# Fitting a nanobody to an anti-sigma factor antagonist

This site on an anti-sigma factor antagonist from Nocardiopsaceae poses a mixed chemical problem. Its helices expose leucine, valine and isoleucine beside polar and charged residues, so a binder has to cover greasy surface while leaving polar groups with partners or access to water. All structures and outcomes here are computed predictions, untested by experiment.

Target sequence: MHRLGLSTRVENHSVIVSVEGDLDIATADDLHEHVLSAIDKHGPWLILDLTGLEFMDSSGLNVVINAYRSVKEHGGSLALAAPNERVTKVVRLVGLHRQVPVHNSVSAAVNAMELLESKQQAG

Starting nanobody: QWQLVESGGGLVQAGGSLRLSCTASGFGFRIELNGWYRQTAGNEREWVAFITSGGGTYYADSVKGRFTISRDNAKNTVYLQMNSLKPEDTAVYYCAALNLRPLLASWGQGTPVTVSS

Folding the sequences together gives this model.
């Protein structure tokens, strides 16, 4: 049986969801449900920590895109952190990186998200 | 390899509409995604829209609400309906067929779209 490792933490005002394993048809719904719960509980400033993500297919891509839509609808944003080379190639090939920031580390993503959040709330 | 042929591009006035078509023929990898991309001179190719094998559709923010991607599996054809066109939509539009496991792509040769003000 193949399962994702999923966990959530909050740093500053960012919700960080860590993803371990493969993101495919067998695991996509688990991430989807986890992300929706995390946004509901902690807000729409979402970072997906991809440090432990080995692989992502179109089912996984759909979940990432749906997460992006969900946070944008709630006035927040999505960032991806620390994808491996294989996942990076997928993200770049499909062009997702042009709308969803990709950072080399979670700390870089947190810093960028905090700046973005402060600008939107400074009104 | 898949051979992708785009059609439907051309010159249109701002506010107008065009429908692009992309028909795949030949043999190739299993297509997991179809997409439309566009490119202006001196810039990288920009994602416009995806449609997955399961029928999910996704759009770049710059075109959401104006463009619609669809697929007719019987004709092996993907469409991009472009409404409320703006001069900044002027580009060469490319269709793509993608598999992500393994990572493989086939591209069309492109169809120019010019939106005049």
């Amino acid at each position: 049986m193949h399962r994702l490792g999923l966990s959530t933490r909050v740093e500053n005002h960012s919700v960080i969801v860590s993803v371990e394993g493969d993101l495919d048809i067998a695991t996509a719904d688990d991430l989807h449900e986890h992300v929706l719960s995390a946004i509901d509980k902690h807000g729409p400033w979402l970072i997906l920590d991809l440090t432990g993500l080995e692989f992502m297919d179109s089912s996984g891509l759909n979940v990432v895109i749906n997460a992006y839509r969900s946070v944008k609808e709630h006035g927040g944003s999505l960032a991806l952190a620390a994808p491996n080379e294989r996942v990076t190639k997928v993200v770049r090939l499909v062009g997702l990186h042009r709308q969803v920031p990709v950072h080399n580390s979670v700390s870089a993503a947190v810093n960028a998200m905090e700046l973005l959040e402060s600008k939107q709330q400074a009104g | 390899q898949w051979q992708l042929v785009e059609s439907g591009g051309g010159l249109v006035q701002a506010g107008g509409s065009l429908r692009l078509s992309c028909t795949a023929s030949g043999f190739g990898f299993r297509i997991e995604l179809n997409g439309w991309y566009r490119q202006t001179a001196g810039n990288e190719r920009e994602w416009v829209a995806f449609i997955t094998s399961g029928g999910g559709t996704y759009y770049a923010d710059s075109v959401k609400g104006r463009f619609t991607i669809s697929r007719d599996n019987a004709k092996n054809t993907v469409y991009l309906q472009m409404n409320s066109l703006k001069p900044e939509d002027t580009a060469v539009y490319y269709c793509a067929a993608l598999n992500l496991r393994p990572l493989l792509a086939s591209w069309g040769q492109g169809t120019p779209v010019t939106v005049s003000s």

Residues are numbered sequentially along each chain, not by an antibody scheme. Each mutant is built on and compared with the template, meaning the best design so far.

## CDR3 and CDR1 around target Leu93 and Ser58

For L98S, the predicted call on binding is worse. Binder Leu98, in CDR3, rests against target Leu93, which the short, polar serine hardly reaches. Binder Tyr37 also stops packing against target Val94, and binder Asp61 loses its hydrogen bond to target Tyr68. A new hydrogen bond from binder Ser53 to target Ser58 apparently does not compensate.

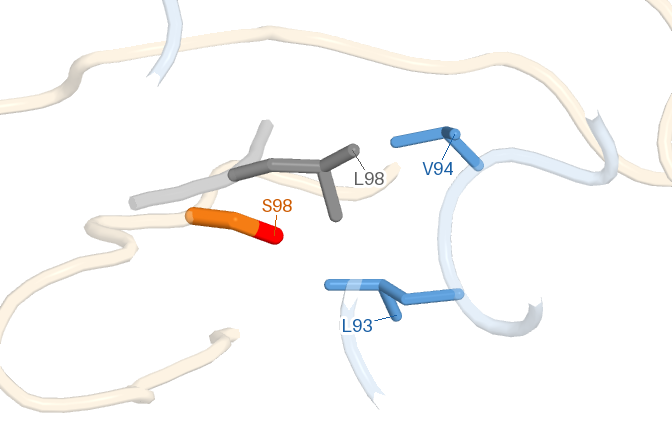
L98S beside target Leu93 and Val94, with the old side chain gray, the new one orange and target residues blue. These views use one predicted model apiece and draw its polar contacts as dashes; the text counts only contacts that most of the models share.

Given E32R, the mutant is expected to fall far short of the template in binding the target. Binder Glu32, in CDR1, hydrogen-bonds to both the side chain and backbone of target Ser58, despite lying near the like charge of target Asp57. Arginine would seem a better charge match, yet the mutant has no reliable modelled placement. The likely lesson is that a compact hydrogen-bond acceptor matters more here than charge pairing.

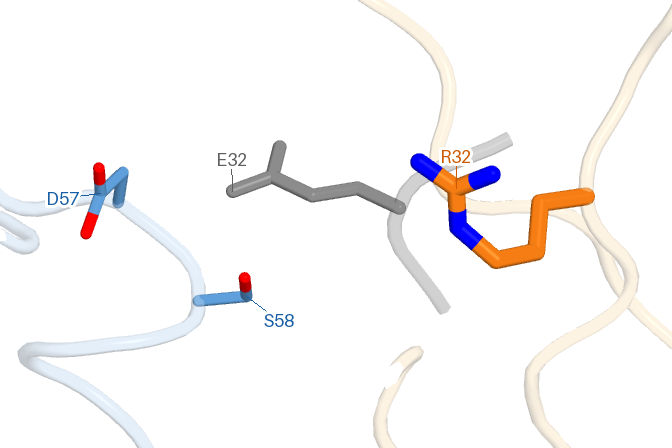
E32R near target Asp57 and Ser58, with the mutant laid onto the template's pose.

With L100V, predicted affinity for the target worsens. Binder Leu100, in CDR3, lies against target Asp57, Ser58 and Val90. Valine trades the Ser58 contact for one with target Phe55, and binder Glu32 loses its bond to the Ser58 backbone. Leucine's extra reach may help hold that neighboring bond in place.

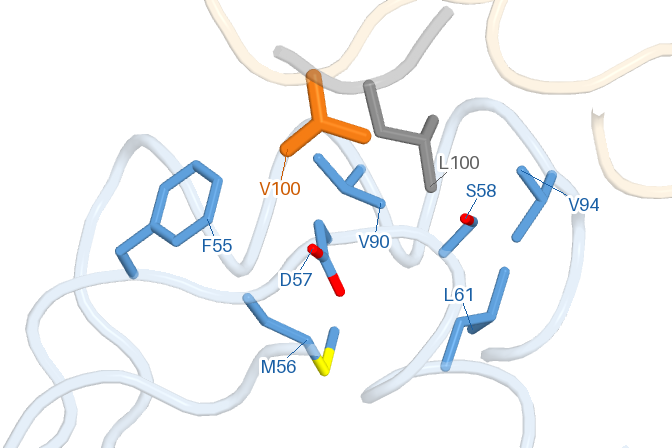
L100V among target Phe55, Asp57, Ser58 and Val90.

L100Y with R101S is computed to be strongly unfavorable for binding. In the template, these CDR3 neighbors cover adjoining surface, with Arg101 against target Phe55. The mutant cannot be placed on the target with confidence, so there are no new contacts to interpret. Tyrosine may be too bulky for the leucine's place, but the two replacements cannot be separated here.

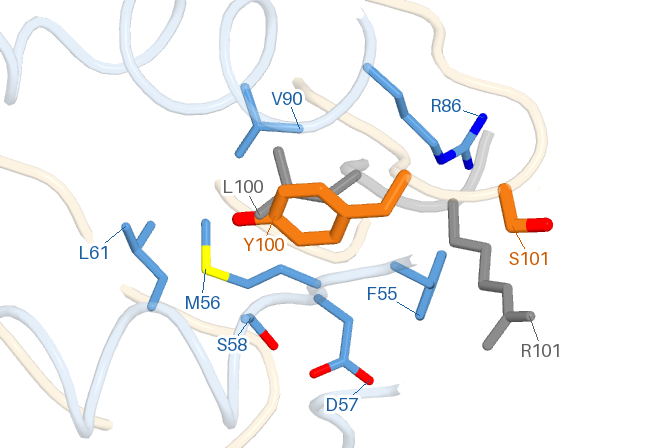
L100Y and R101S with target Phe55, Asp57, Ser58 and Val90.

It would seem that R101I leaves predicted affinity about where it was. Isoleucine keeps the contact that binder Arg101 makes with target Phe55 and adds one with target Asp57. This suggests that the arginine serves mainly as packing surface and that its charge is dispensable. The starting design remains the template.

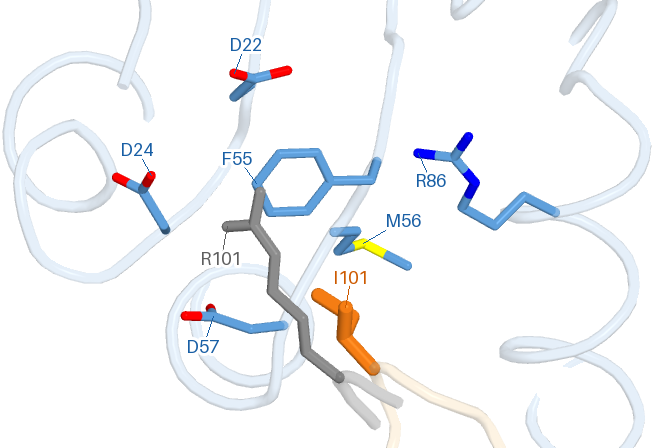
R101I beside target Phe55 and Asp57.

## CDR2 at target Asn62, CDR3 at target Leu93

For Y58H with L98V, the predicted call on binding is better. Binder Tyr58, in CDR2, lies across target Asn62, Ile65 and Arg69. The smaller histidine keeps the first two contacts and adds a hydrogen bond to Asn62, whose amide suits a ring nitrogen. In CDR3, Val98 only grazes target Leu93, while framework Asp61 settles against target Tyr68 and Gln99. The new bond is a plausible source of the gain, though neither replacement is tested alone. Both enter the template.

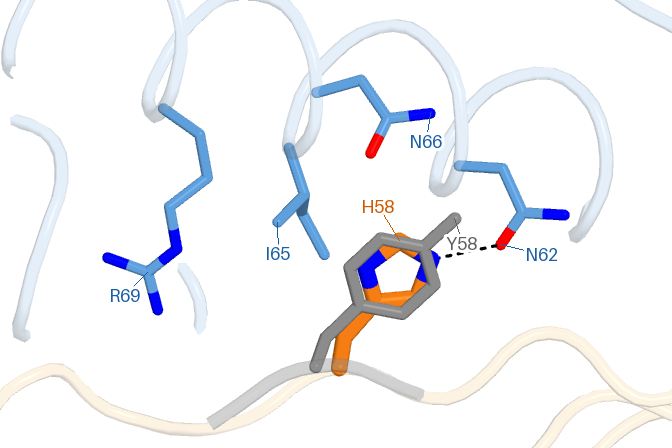
Y58H facing target Asn62, Ile65, Asn66 and Arg69.

Given A105W, the mutant is expected to bind less well than the template. Binder Ala105, in CDR3, already touches target Leu93, and tryptophan finds no further partner. Elsewhere, binder Thr52 gains a hydrogen bond to target Asn62, but binder Asp61 and Lys64 lose their packing against target Tyr68 and Arg69, respectively. The large ring may shift the way the whole nanobody sits.

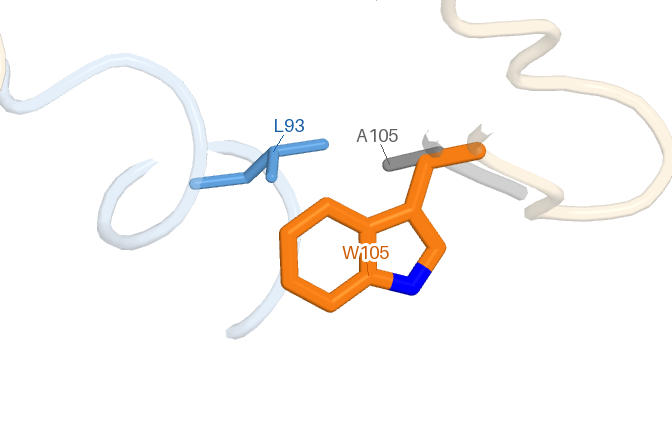
A105W next to target Leu93.

With G56S, predicted affinity for the target improves. Binder Gly56, in CDR2, has no lasting contact with the target, whereas serine hydrogen-bonds to target Asn62. A small hydroxyl seems to give that amide another partner, alongside binder His58, without disturbing other contacts. Ser56 joins the template.

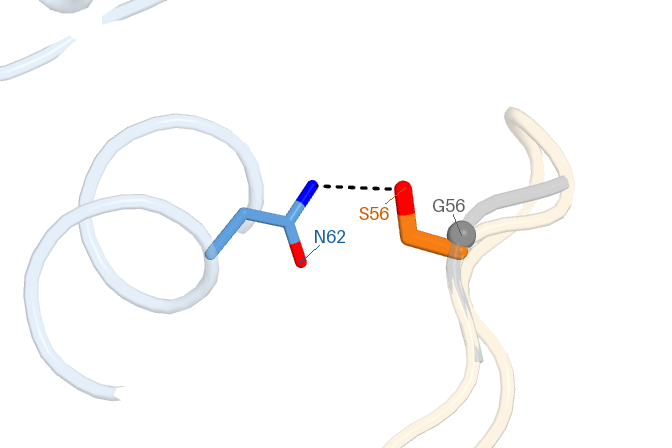
G56S next to target Asn62.

## The loops along the target's Ser58 to Arg69 helix

R30S with T52F is modelled as strongly unfavorable for binding. Binder position 30, in CDR1, makes no consistent contact with either side chain. In CDR2, Thr52 touches target Ser58, and phenylalanine extends onto target Leu61 and Asn62. Although binder His58 gains a hydrogen bond to target Arg69, binder Tyr59 loses its backbone bond to that residue, and binder Glu32 loses its bond to the backbone of target Ser58. This mutant alone cannot show which replacement is responsible.

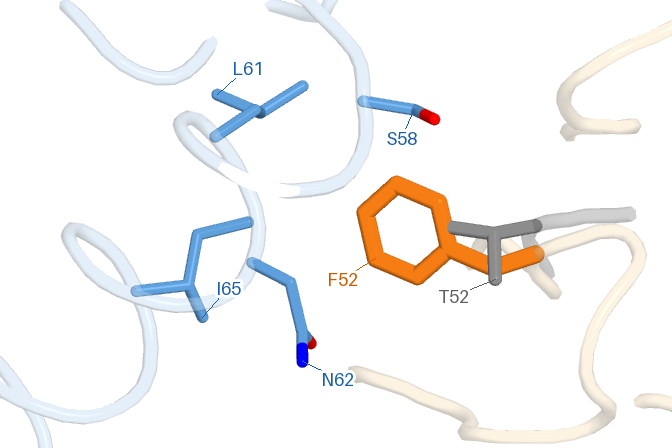
T52F with target Ser58, Leu61, Asn62 and Ile65.

It would seem that T52F with L104K leaves predicted affinity much lower. Binder Phe52 spreads from target Ser58 over Leu61, Asn62 and Ile65. In CDR3, Lys104 just brushes target Leu93, where leucine had no stable contact. Binder Glu32 again loses its bond to the target backbone, and binder Trp47 leaves target Gly95. The phenylalanine is the shared suspect, though the lysine may contribute.

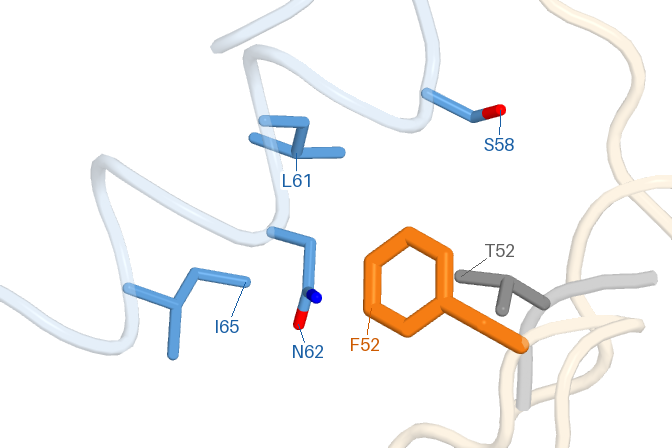
T52F, in the mutant also carrying L104K, with target Ser58, Leu61, Asn62 and Ile65.

For H58W with R101L, the predicted call on binding is far worse. Binder Trp58 gives up the histidine's hydrogen bond to target Asn62 and reaches beyond Ile65 to target Tyr68, Leu96 and Gln99, bonding to the last. Binder Leu101 still touches target Phe55. Binder Glu32 loses its bonds to target Ser58, and binder Tyr37 switches from the backbone of target Val94 to that of Leu93. This looks like a displaced interface, perhaps caused by the bulky tryptophan, although its effect is not isolated.

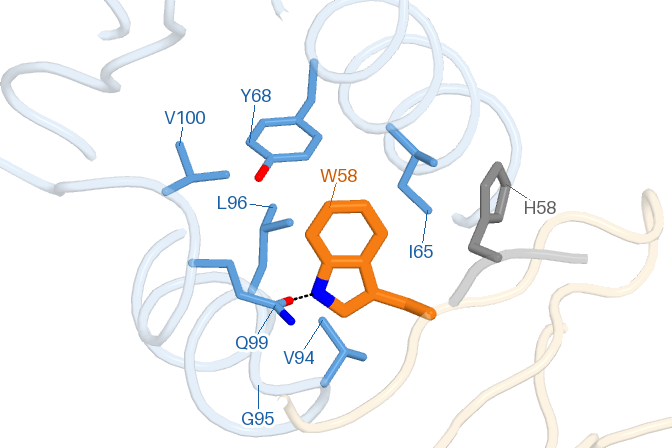
H58W among target Ile65, Tyr68, Leu96 and Gln99.

Given Y59I and R101S, the mutant is expected to fall short of the template in binding. Binder Tyr59, in CDR2, hydrogen-bonds through its backbone to target Arg69, which isoleucine scarcely meets. Binder Ser101 stays against target Phe55, while binder Thr52 and Lys64 lose their packing with target Ser58 and Arg69, respectively. A branched side chain at 59 may alter the local backbone, but either replacement could carry the cost.

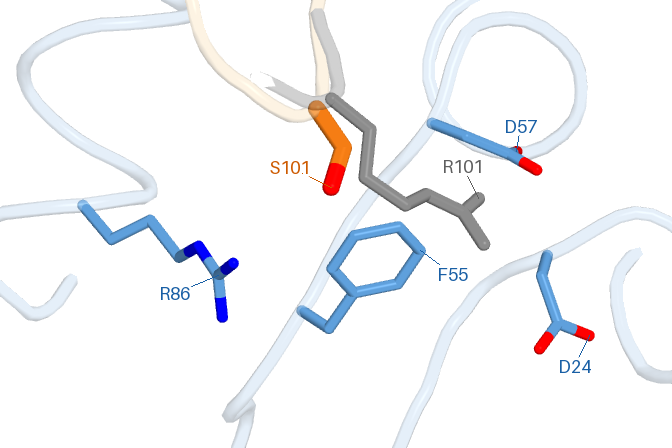
R101S near target Phe55, Asp57 and Arg86.

With T52F alone, predicted affinity worsens sharply. Phenylalanine again adds target Leu61 and Asn62 to the threonine's contact with Ser58, and binder Glu32 loses its hydrogen bonds to both the backbone and side chain of that serine. This replacement is thus enough to produce a loss like those in the earlier pairs. The ring probably gains its packing by crowding out polar interactions.

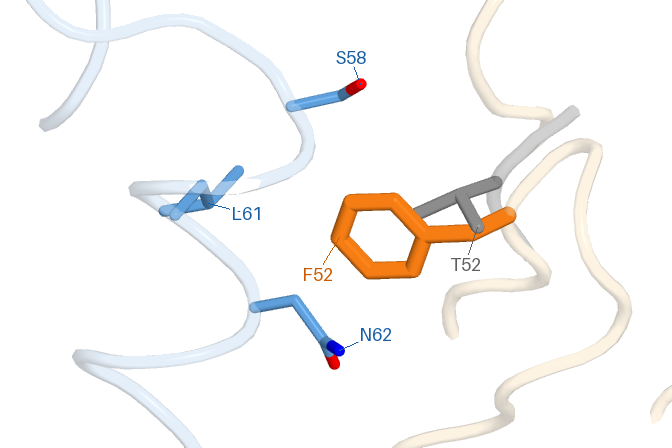
T52F as a single replacement, beside target Ser58, Leu61 and Asn62.

## The hydrophobic patch and the CDR1 rim

V98F has essentially no computed effect on binding. Phenylalanine makes full contact with target Leu93, which binder Val98 only skims, but the contact brings no evident benefit. Taken with the earlier serine, this suggests that nonpolar character matters more at this position than size. The template keeps Val98.

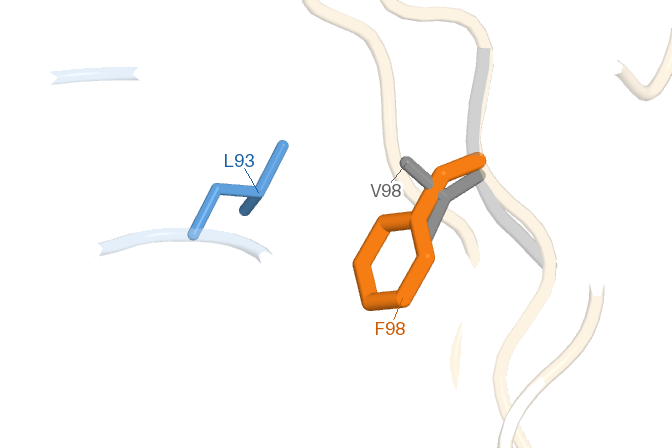
V98F next to target Leu93.

It would seem that R30S alone leaves predicted affinity roughly unchanged. Neither arginine nor serine at this CDR1 position engages the target steadily, which fits T52F being the costly half of their earlier pairing. Arg30 stays in the template.

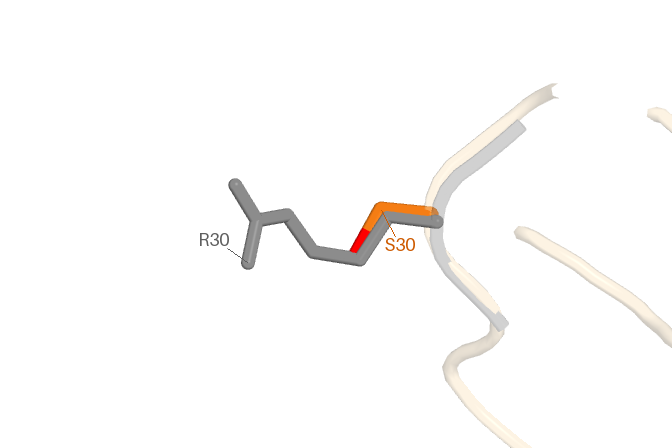
R30S, with no target residue close enough to be drawn.

For Y59D with L100W, the predicted call on binding is far worse. Binder Asp59 preserves the backbone bond to target Arg69. Binder Trp100 keeps the leucine's contacts, adds target Leu61 and Val94, and hydrogen-bonds to target Ser58 and, through its own backbone, to target Arg86. Binder Glu32, however, loses its bonds and packing with Ser58. Tryptophan plausibly displaces the glutamate, though a cost from the aspartate cannot be excluded.

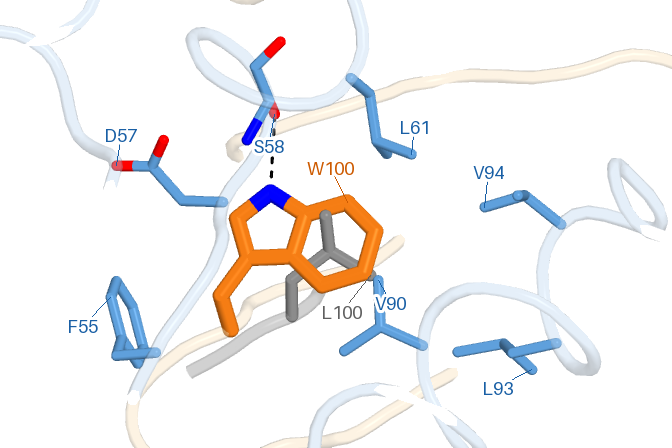
L100W among target Asp57, Ser58, Leu61, Val90 and Val94.

Given F29S, the mutant is expected to bind more weakly than the template. Neither binder Phe29, in CDR1, nor the serine makes a persistent target contact, so the contacts do not explain the result. The phenylalanine may support the shape of the loop that carries Glu32.

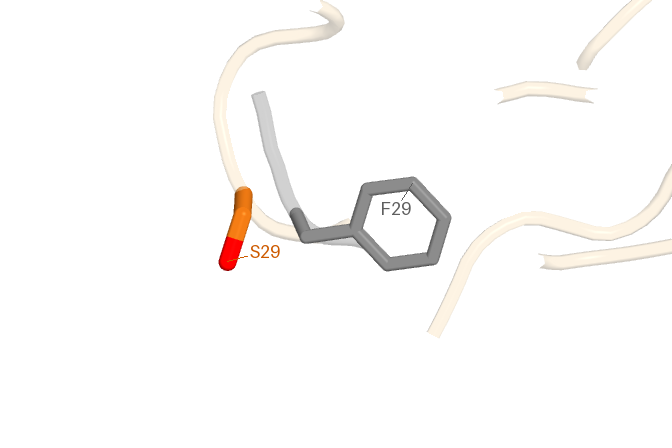
F29S, with no target residue near enough to appear.

## The interface as a whole

The best design carries G56S, Y58H and L98V, and is predicted to bind far better than the starting nanobody.

Final sequence: QWQLVESGGGLVQAGGSLRLSCTASGFGFRIELNGWYRQTAGNEREWVAFITSGGSTHYADSVKGRFTISRDNAKNTVYLQMNSLKPEDTAVYYCAAVNLRPLLASWGQGTPVTVSS

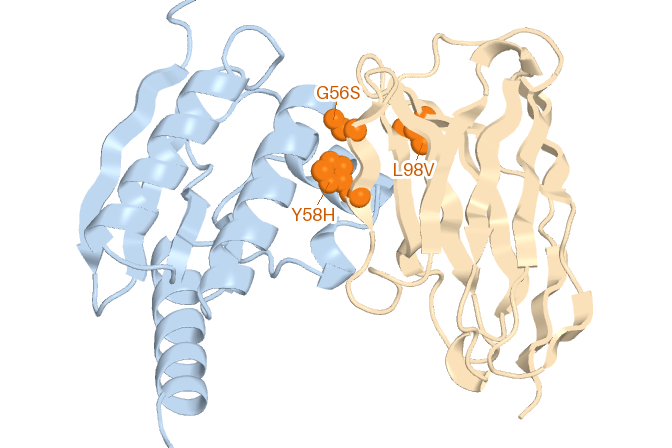
The whole final complex, with the target pale blue, the binder pale orange and the G56S, Y58H and L98V side chains as orange spheres.

The predictions favor modestly sized polar groups along the target's Ser58 to Arg69 helix: binder Glu32 bonding to target Ser58, a small Thr52 beside it, and binder Ser56 and His58 sharing target Asn62. Every mutant that loses the bond from Glu32 to the Ser58 backbone is predicted to bind worse.

Around target Val90 and Leu93, they favor leucine at binder position 100, a nonpolar residue at 98 and a small one at 105, while 101 accepts isoleucine as well as arginine against target Phe55. Binder Tyr37, Trp47, Phe50 and Leu103 supply further packing, and binder Glu44 and Asp61 form salt bridges with target Arg98 and Arg69, though none of these is tested by replacement.

The predictions argue against arginine at binder position 32, serine at 29 or 98, and large rings at 52 or 105. Less certainly, they also disfavor tryptophan at 58 and aromatics at 100. On this surface, extra contact from a bulky side chain is not expected to repay the loss of well-placed hydrogen bonds.